# Side-chain changes in an antibody Fv directed at KhpA

The antibody Fv considered here covers a mixed surface of the bacterial RNA-binding protein KhpA: one face of a helix, the loop that follows it, and neighbouring strands with a short connecting turn. This surface combines small residues and accessible backbone with charged side chains and a few valines.

Target sequence: MKEFVEYVARALVDNPDRVQVMETERSGALVLELSVDPSDFGKVIGKQGRVCSAIRALLSCAAGKLGRRVVLNILEPPDGRRAAGEDVAPHEEPAPQA

Starting Fv: VH: QVQLVQSGAEVKKPGASVKVSCKGSGYTSTEDYTHWVRQAPGQRLEWIGEIDMQFGGTRYNQKFKGRVTLTVDISASTAYMELSSLRSEDTAVYYCARDSGLKIYLEIWGQGTLVTVSS VL: DVVMTQSPLSLPVTPGEPASISCRSSQSLLNSSGDEDLNWYLQKPGQSPQLLIYGASNRFSGVPDRFSGSGSGTDFTLKISRVEAEDVGVYYCMQYQDSTLTFGQGTKVEIK

Here is the predicted structure of the unmutated complex.
Amino acid sequence: MKEFVEYVARALVDNPDRVQVMETERSGALVLELSVDPSDFGKVIGKQGRVCSAIRALLSCAAGKLGRRVVLNILEPPDGRRAAGEDVAPHEEPAPQA
Amino acid sequence: QVQLVQSGAEVKKPGASVKVSCKGSGYTSTEDYTHWVRQAPGQRLEWIGEIDMQFGGTRYNQKFKGRVTLTVDISASTAYMELSSLRSEDTAVYYCARDSGLKIYLEIWGQGTLVTVSS
Amino acid sequence: DVVMTQSPLSLPVTPGEPASISCRSSQSLLNSSGDEDLNWYLQKPGQSPQLLIYGASNRFSGVPDRFSGSGSGTDFTLKISRVEAEDVGVYYCMQYQDSTLTFGQGTKVEIK
């Protein structure tokens, strides 16, 4: 799954050499953390999150064959910088609440 | 607050199928998963599977693979569990439960649905 | 599948006294992030299960501080420092390290 996300992200961005995916396994989930050049963040999120949503949908469908959840976390740039006109809703894991 | 309301009790004959619904309200997370867990009389809890409430991806306990189908109506925030080829040992209370993401906490549970399989 | 074994299966207690429930797993529940993939649930009579402890030792929101969880690897313990009448029910441990979630047999806590 790491390689799949890398392939897709590199195809979408202007700086493919800055694409990094870190894969961590925990609690029945495979967690993929995607990092891109700050100028490319909006390209992997897409308008109204449509690009990251499409990637997450494909990863969700793969869960049954892998026997575990696949979660994509797209790391927001440190300074909050984004491509102009992008709507952003990066995935984060919340703590359980009542 | 998230609340889960399940469909009512069912009585079925061996060989039939049953479909139990689990409707959520107060749902605000985009990463919720609905689990199905059953409890036969006097027995431990048994996990059946889970479904991604956003994208529909499923995971199943291999014990039930081939007999269980999990589906979701995303717009209605409703999950369904269909169990086919029912046997008397499938008599149980069937629960839905939700968790909100990367950790499997099962923090919110439905009220349970009694399914009785008898000839 | 990971086998979860609880002891005791029945635990009669006197109100105000402590209770301790053991849970053992057939394999380590320590994940690659250093967390333990174990939760504790209480099923009160006639009710659905409710989450008490997640990640072996963290109390879920609204759970009284008389409940505490501990342990690591394959051996875990739930303690109730002073049992109250409302604590009766069946306590379950659950592991989520493996691709199939599994529960212990349950420990029935009742007032004697």
């Amino acid at each position: 799954m790491k390689e799949f996300v890398e392939y897709v992200a590199r195809a979408l961005v202007d700086n493919p050499d800055r694409v990094q995916v870190m894969e961590t396994e925990r609690s029945g989930a495979l967690v993929l953390e995607l990092s891109v050049d700050p100028s490319d963040f909006g390209k992997v999120i897409g308008k109204q999150g449509r690009v990251c949503s499409a990637i997450r949908a494909l990863l969700s469908c793969a869960a049954g064959k892998l026997g575990r959840r696949v979660v994509l976390n797209i790391l927001e740039p440190p300074d909050g910088r984004r491509a102009a006109g992008e709507d952003v809703a990066p995935h984060e894991e919340p703590a359980p609440q009542a | 607050q998230v609340q889960l309301v399940q469909s009512g009790a069912e009585v079925k004959k061996p060989g039939a199928s049953v479909k139990v619904s689990c409707k959520g309200s107060g749902y605000t997370s985009t990463e919720d998963y609905t689990h199905w867990v059953r409890q036969a009389p006097g027995q431990r809890l048994e996990w059946i599977g889970e479904i991604d409430m956003q994208f529909g991806g499923t995971r199943y306990n291999q014990k039930f693979k081939g007999r269980v189908t999990l589906t979701v109506d995303i717009s209605a925030s409703t999950a369904y569990m269909e169990l086919s080829s029912l046997r008397s040992e499938d008599t149980a209370v069937y629960y839905c439960a939700r968790d909100s993401g990367l950790k499997i906490y099962l923090e919110i549970w439905g009220q349970g649905t009694l399914v009785t399989v008898s000839s | 599948d990971v086998v979860m074994t609880q002891s005791p299966l029945s635990l009669p207690v006197t109100p105000g006294e402590p209770a301790s429930i053991s849970c053992r797993s057939s394999q380590s529940l320590l994940n690659s992030s250093g967390d333990e993939d174990l939760n504790w649930y209480l099923q009160k009579p006639g009710q659905s299960p409710q989450l008490l402890i997640y990640g072996a030792s963290n109390r879920f929101s609204g759970v009284p501080d008389r409940f505490s969880g501990s342990g690591s690897g394959t051996d875990f313990t739930l303690k109730i420092s002073r049992v109250e009448a409302e604590d009766v029910g069946v306590y379950y441990c659950m592991q989520y390290q493996d691709s199939t979630l599994t529960f212990g047999q349950g420990t029935k806590v009742e007032i004697k």

All structures and outcomes below are computed rather than measured, with differences in binding reflecting how a predictive model judges each interface. Antibody residues carry the prefix HC (heavy chain) or LC (light chain), and unprefixed residues belong to the target. Numbering runs sequentially along each chain and follows no antibody scheme.

In the starting complex, target Arg69 is surrounded by HC Tyr33, HC His35, HC Glu50, HC Asp99, HC Gly101 and HC Ile104. CDR-H2 lies along the helix around Ser60, while CDR-L1 meets Glu25 and Ser27. Each design is compared with the reference, the best design up to that point, which is initially the starting Fv.

## HC p.Gly57Arg

HC Gly57, in CDR-H2, forms a hydrogen bond through its backbone to target Ser60. The arginine variant's predicted affinity is seemingly far lower than that of the reference. The model cannot place this Fv reliably, and a plausible inference is that the loop approaches the helix too closely to admit a long side chain. Glycine is retained.

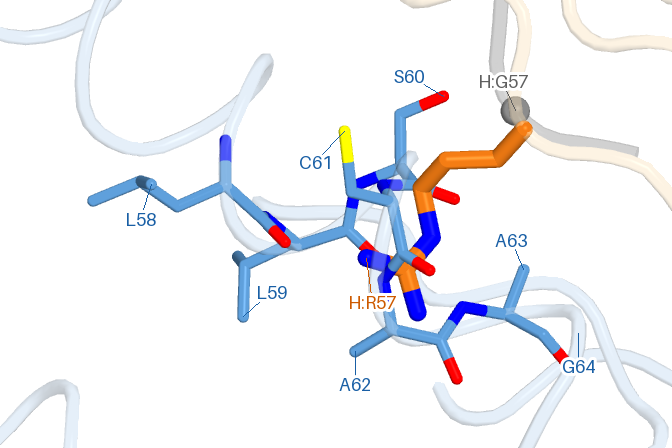
HC p.Gly57Arg overlaid on the reference pose near Ser60, Cys61 and Gly64, with the old residue in gray, the new in orange and the target in blue. Here and below, any dashes link polar atoms that lie close in one sampled model; the text counts only contacts that most of the models share.

## LC p.Ser61Thr

LC Ser61, in CDR-L2, only grazes Ala98 at the target's C terminus. Our model estimates that threonine leaves binding essentially unchanged. The new residue rests against Ala98, and HC Ile104 gains contact with Gly28, but neither addition appears to count for much. The change is not adopted.

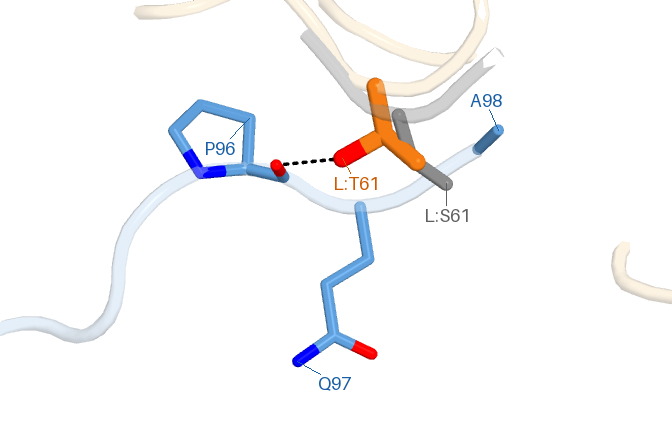
LC p.Ser61Thr beside target Pro96, Gln97 and Ala98.

## HC p.Thr58Asp

HC Thr58, in CDR-H2, shares a main-chain hydrogen bond with target Gly64. For the aspartate variant, binding is predicted to improve, and this design becomes the reference. HC Asp58 merely brushes Ser60 and Gly64, while HC Ile104 gains contact with Gly28 and HC Arg59 ceases to lie against Gly67. These contacts do not explain the gain.

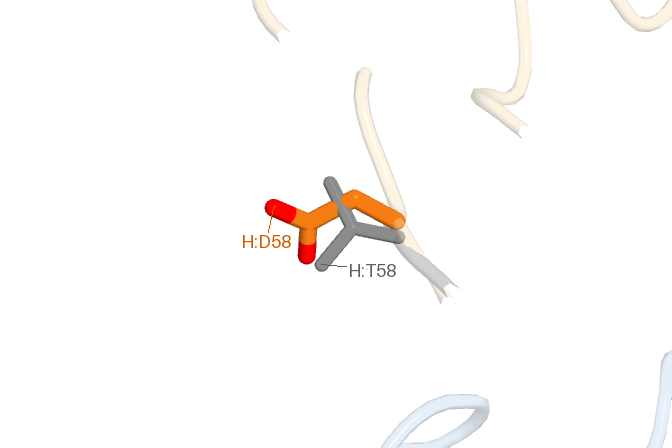
HC p.Thr58Asp, with no target residue near enough to be drawn.

## LC p.Ser99Tyr

In the reference, LC Ser99 of CDR-L3 hydrogen-bonds to the backbone of target Gly28 and Arg69 and nestles against Arg68 and Arg69. The expected effect of tyrosine is that binding gets much weaker. No dependable arrangement of the complex emerges. Serine holds its hydroxyl close to the main chain, and a bulky phenol probably can neither fit this space nor reproduce those bonds. Serine stays.

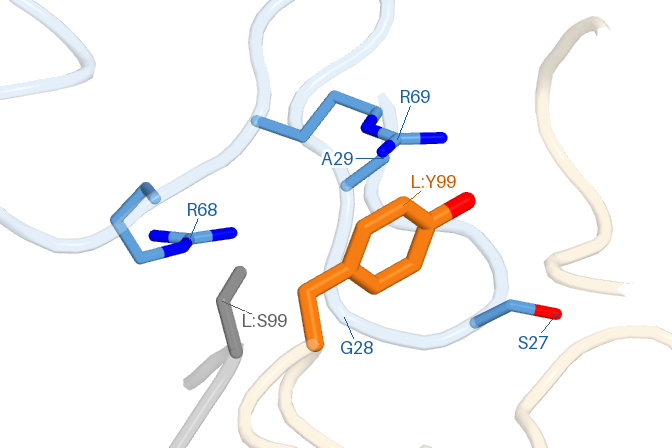
LC p.Ser99Tyr among target Ser27, Gly28, Ala29, Arg68 and Arg69.

## LC p.Ser32Thr + LC p.Asp35Glu

Both positions lie in CDR-L1, where LC Ser32 hydrogen-bonds to the backbone of target Glu25 and LC Asp35 has no persistent partner on the target. With both changes applied, modelled binding is enhanced, and the pair is carried forward.

LC Thr32 keeps the bond to Glu25, adds another through its own backbone and packs against that residue. LC Glu35, longer than aspartate by a methylene group, reaches the backbone of Ser27 with a hydrogen bond. Either could secure the loop against the target, and this design alone cannot separate them.

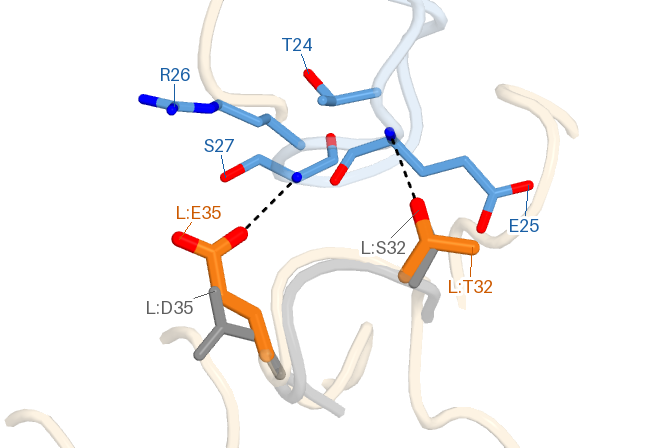
LC p.Ser32Thr + LC p.Asp35Glu alongside target Thr24 to Ser27.

## HC p.Glu31Gln + LC p.Asn31Asp

HC Glu31, in CDR-H1, makes no lasting target contact, whereas LC Asn31, in CDR-L1, leans on Glu25. It would seem that the two changes leave predicted affinity lower, so neither is kept.

HC Gln31 skims Val71, and LC Asp31 hydrogen-bonds to Ser27, which also gains contacts from HC Lys103 and LC Asp37. However, HC Arg59 loses its packing with Ala63 and Gly64 and sits near the similarly charged Arg69, and HC Ile104 parts from Gly28. This rearrangement, or a new acid near Glu25, may be responsible, but the cost cannot be assigned to one change.

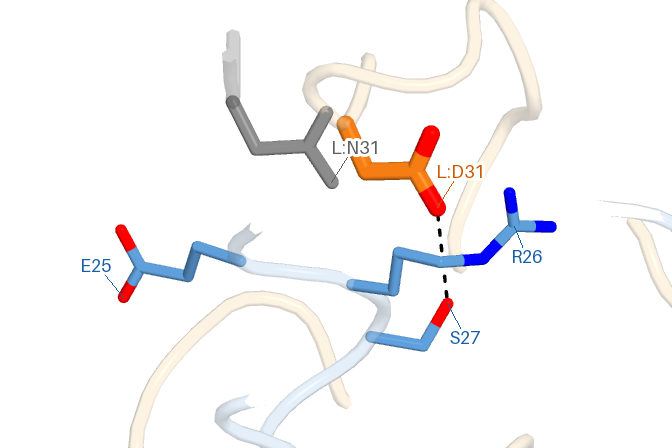
LC p.Asn31Asp near target Glu25, Arg26 and Ser27.

## HC p.Asp52His

HC Asp52, in CDR-H2, forms a hydrogen bond with Ser60 on the target helix. Our model estimates that histidine diminishes binding. The ring touches Ser60 without bonding to it, and the bond from the HC Gly57 backbone to Ser60 also disappears. The compact carboxylate, which is retained, probably helps to organise both interactions.

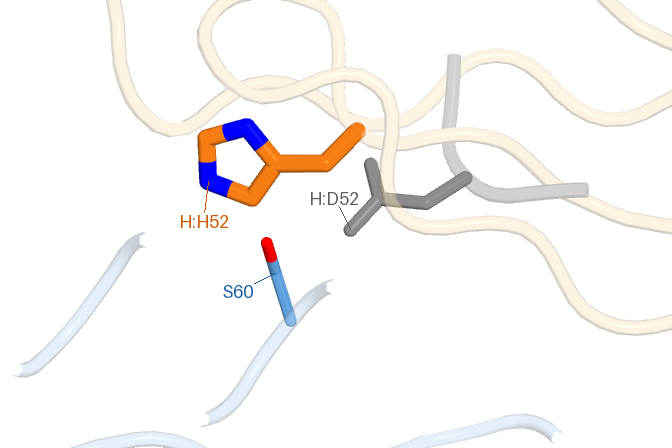
HC p.Asp52His next to target Ser60.

## HC p.Glu50Ala

HC Glu50, in CDR-H2, makes a salt bridge with target Arg69. For the alanine variant, computed binding deteriorates sharply, and the position of the Fv becomes uncertain. An enclosed arginine generally needs nearby negative charge to offset its lost hydration, and alanine presumably leaves that need partly unmet. The reference stands.

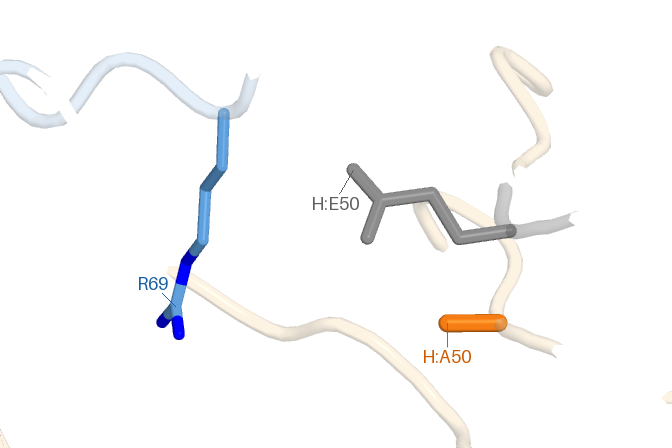
HC p.Glu50Ala facing target Arg69.

## HC p.Asp52Asn

This design replaces HC Asp52, the hydrogen-bond partner of target Ser60, with its amide counterpart. The likely effect, according to the model, is that binding gets much weaker, and no trustworthy structure results. Asparagine nearly matches aspartate in shape, so its failure alongside histidine suggests a need for the charge or the paired acceptor oxygens. Why it fares worse than histidine is unclear. Aspartate again remains.

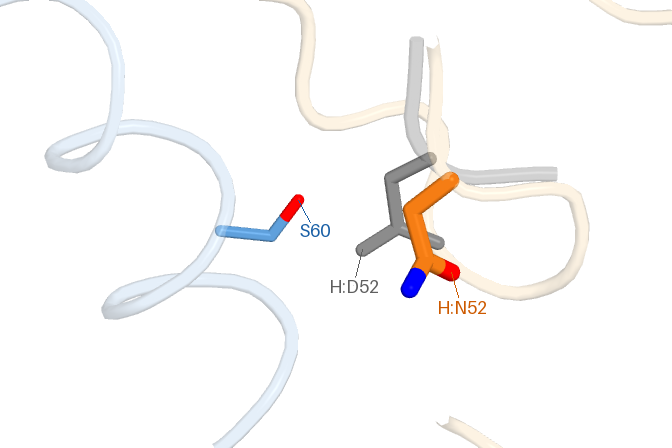
HC p.Asp52Asn with target Ser60.

## LC p.Asp98Glu

LC Asp98, in CDR-L3, lies against target Arg68 and forms a salt bridge with it, although the acidic Glu25 is also close. With glutamate in place, predicted binding is reduced. The longer side chain finds no stable target contact, and HC Arg59 loses both its packing with Ala63 and Gly64 and its bond to the Gly67 backbone. The charge apparently helps only at a suitable reach, and the change is set aside.

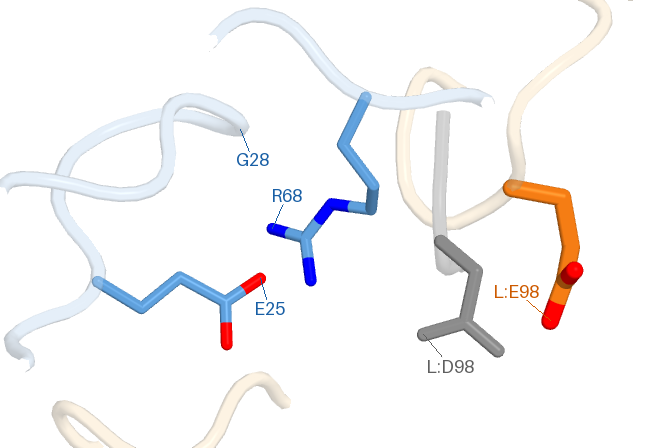
LC p.Asp98Glu with target Glu25, Gly28 and Arg68.

## HC p.Gly57Glu

Here HC Gly57, whose backbone bonds to target Ser60, receives an acidic side chain. It would seem that this leaves computed affinity far lower, with no well-defined binding mode. Because arginine and glutamate both fare badly despite opposite charges, lack of room or a need for glycine's backbone freedom is a likelier cause than electrostatics. Glycine is kept.

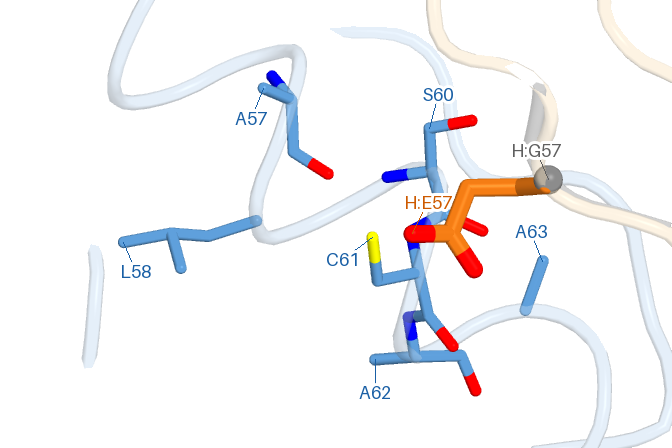
HC p.Gly57Glu overlaid on the reference pose near target Ala57, Ser60 and Cys61.

## HC p.Phe55Tyr

HC Phe55, in CDR-H2, lies across Ser53, Arg56, Ala57 and Ser60 of the target helix. Seemingly, the tyrosine variant's modelled affinity is lower than that of the reference, which therefore stands. The ring touches the same residues, so the contacts offer no explanation. One possibility is that the added hydroxyl sheds water without finding a compensating partner.

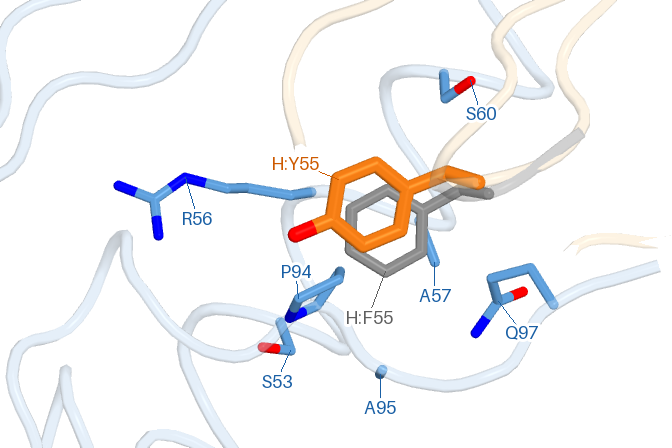
HC p.Phe55Tyr by target Ser53, Arg56, Ala57 and Ser60, with Pro94, Ala95 and Gln97 also drawn.

## LC p.Asp37Leu

In the reference, LC Asp37 of CDR-L1 hydrogen-bonds to the backbone of target Gly28. Our model estimates that leucine boosts binding, and this design becomes the reference.

LC Leu37 gives up that bond and settles against Ser27. HC Ile104 gains both packing and a backbone hydrogen bond with Ser27, while HC Lys103 loses contact with Ser27 and LC Tyr96 with Gly28. A nonpolar side chain is probably cheaper to bury here than a carboxylate, and it may let the target's turn sit better against CDR-H3.

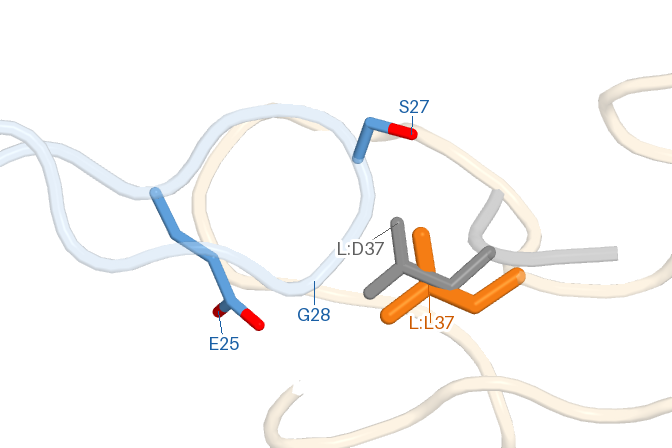
LC p.Asp37Leu near target Glu25, Ser27 and Gly28.

## HC p.Leu102Phe

HC Leu102, in CDR-H3, makes a hydrophobic contact with target Val71. For the phenylalanine variant, binding is expected to improve, and the change is carried forward.

The new residue lies against Arg26 and Val31 instead, and its backbone hydrogen-bonds to Ser27. Packing is lost between HC Ile104 and Ser27 and between LC Asp98 and Arg68. A broad, flat ring suits both valine and the aliphatic stem of arginine, which, together with the new bond, plausibly outweighs those losses.

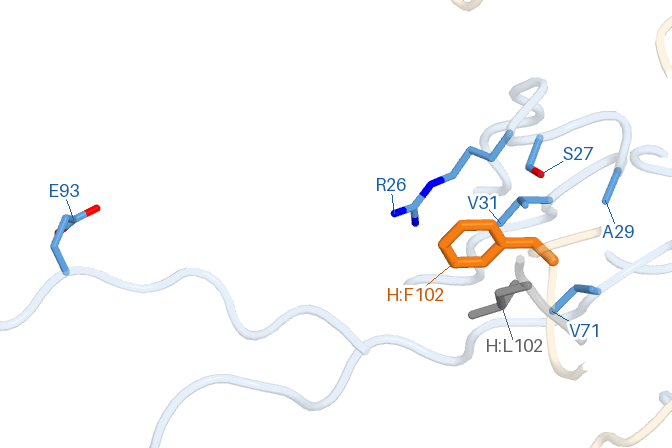
HC p.Leu102Phe among target Arg26, Ser27, Val31 and Val71.

## HC p.Tyr105Trp

HC Tyr105, in CDR-H3, has only glancing contact with target Ser27. The predicted effect of tryptophan is that binding gets neither appreciably stronger nor weaker. The indole is just as marginal to Ser27, suggesting that extra aromatic surface finds nothing more to cover here. The reference keeps tyrosine.

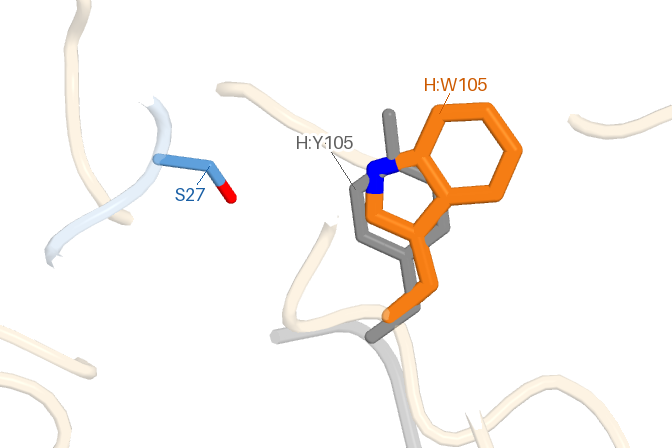
HC p.Tyr105Trp beside target Ser27.

## HC p.Gly101Val + LC p.Glu35Trp

The backbone of HC Gly101, in CDR-H3, bonds to target Arg69, and LC Glu35, in CDR-L1, bonds to the backbone of Ser27. With both changes applied, binding is predicted to be greatly reduced, and the model settles on no convincing complex. Valine may crowd the Arg69 site, while tryptophan replaces a hydrogen-bond acceptor with a bulky ring. Either or both could be at fault, and neither is adopted.

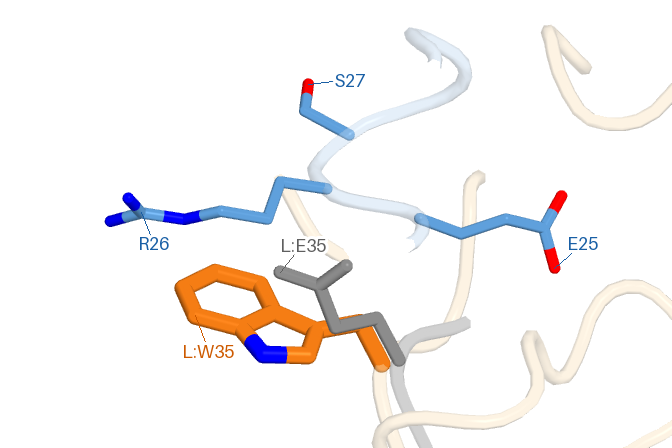
LC p.Glu35Trp overlaid on the reference pose by target Glu25, Arg26 and Ser27.

## LC p.Thr32Ser

LC Thr32 now bonds to target Glu25 through its own backbone, and this change restores the starting serine. The variant's predicted affinity is seemingly about the same as that of the reference, so threonine stays. Serine preserves the backbone bond and makes a further hydrogen bond to Glu25. The methyl group thus appears dispensable, which points to LC p.Asp35Glu as the source of the earlier paired gain, although the surrounding residues have since changed.

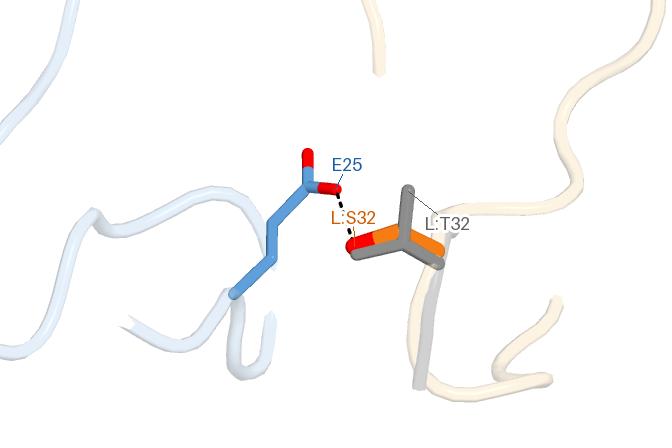
LC p.Thr32Ser next to target Glu25.

## HC p.Tyr33Phe

HC Tyr33, in CDR-H1, rests against target Arg69. Our model estimates that phenylalanine severely diminishes binding, and tyrosine is retained. The ring still meets Arg69. Elsewhere, HC Phe102 loses its backbone bond to Ser27 and touches Val71, and HC Arg59 bonds to the Gly67 backbone. These modest shifts do not readily account for so large an effect, though the hydroxyl may help to order the polar groups around Arg69.

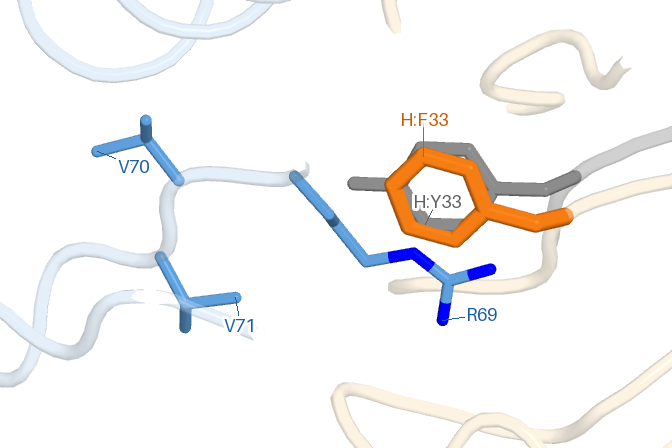
HC p.Tyr33Phe with target Arg69, Val70 and Val71.

## The resulting Fv and the preferences of KhpA

The best design of the series carries HC p.Thr58Asp + HC p.Leu102Phe + LC p.Ser32Thr + LC p.Asp35Glu + LC p.Asp37Leu. It is predicted to bind far better than the starting Fv, and its interface is modelled with confidence.

Final Fv: VH: QVQLVQSGAEVKKPGASVKVSCKGSGYTSTEDYTHWVRQAPGQRLEWIGEIDMQFGGDRYNQKFKGRVTLTVDISASTAYMELSSLRSEDTAVYYCARDSGFKIYLEIWGQGTLVTVSS VL: DVVMTQSPLSLPVTPGEPASISCRSSQSLLNTSGEELLNWYLQKPGQSPQLLIYGASNRFSGVPDRFSGSGSGTDFTLKISRVEAEDVGVYYCMQYQDSTLTFGQGTKVEIK

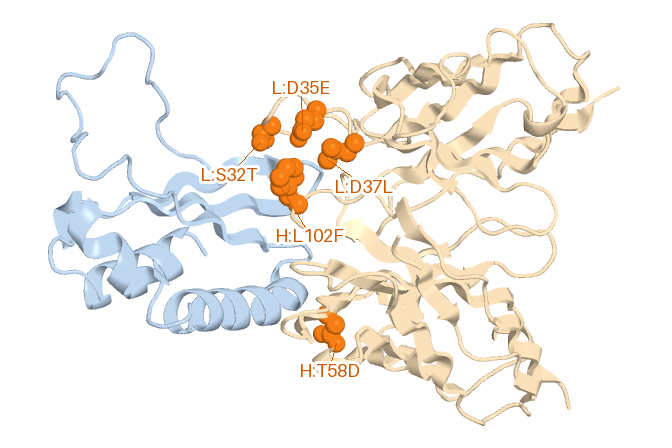
The whole final complex, with KhpA in pale blue, the Fv in pale orange and the side chains that differ from the start as orange spheres.

The predictions favor an acidic, partly aromatic enclosure for target Arg69, with salt bridges from HC Glu50 and HC Asp99, hydrogen bonds from HC His35 and the HC Gly101 backbone, and tyrosine rather than phenylalanine at HC 33. Along the helix around Ser60, they favor aspartate at HC 52, phenylalanine at HC 55 and glycine at HC 57. Aspartate is also preferred at HC 58, for reasons the contacts leave open.

Around target Glu25 to Gly28, the predictions favor hydrogen bonds involving the backbone, supported by nonpolar packing: an aromatic ring at HC 102, leucine at LC 37 and probably the longer reach of glutamate at LC 35, with either serine or threonine at LC 32. Near Arg68 they favor short polar residues, namely LC Asp98 and LC Ser99.

They argue against adding bulk at HC 57 or LC 99 and against removing the acids at HC 50 and HC 52, and they show little return from enlarging residues at the rim. Even a conservative change can be costly in the model, since one hydroxyl or methylene group is enough to weaken predicted binding to this surface.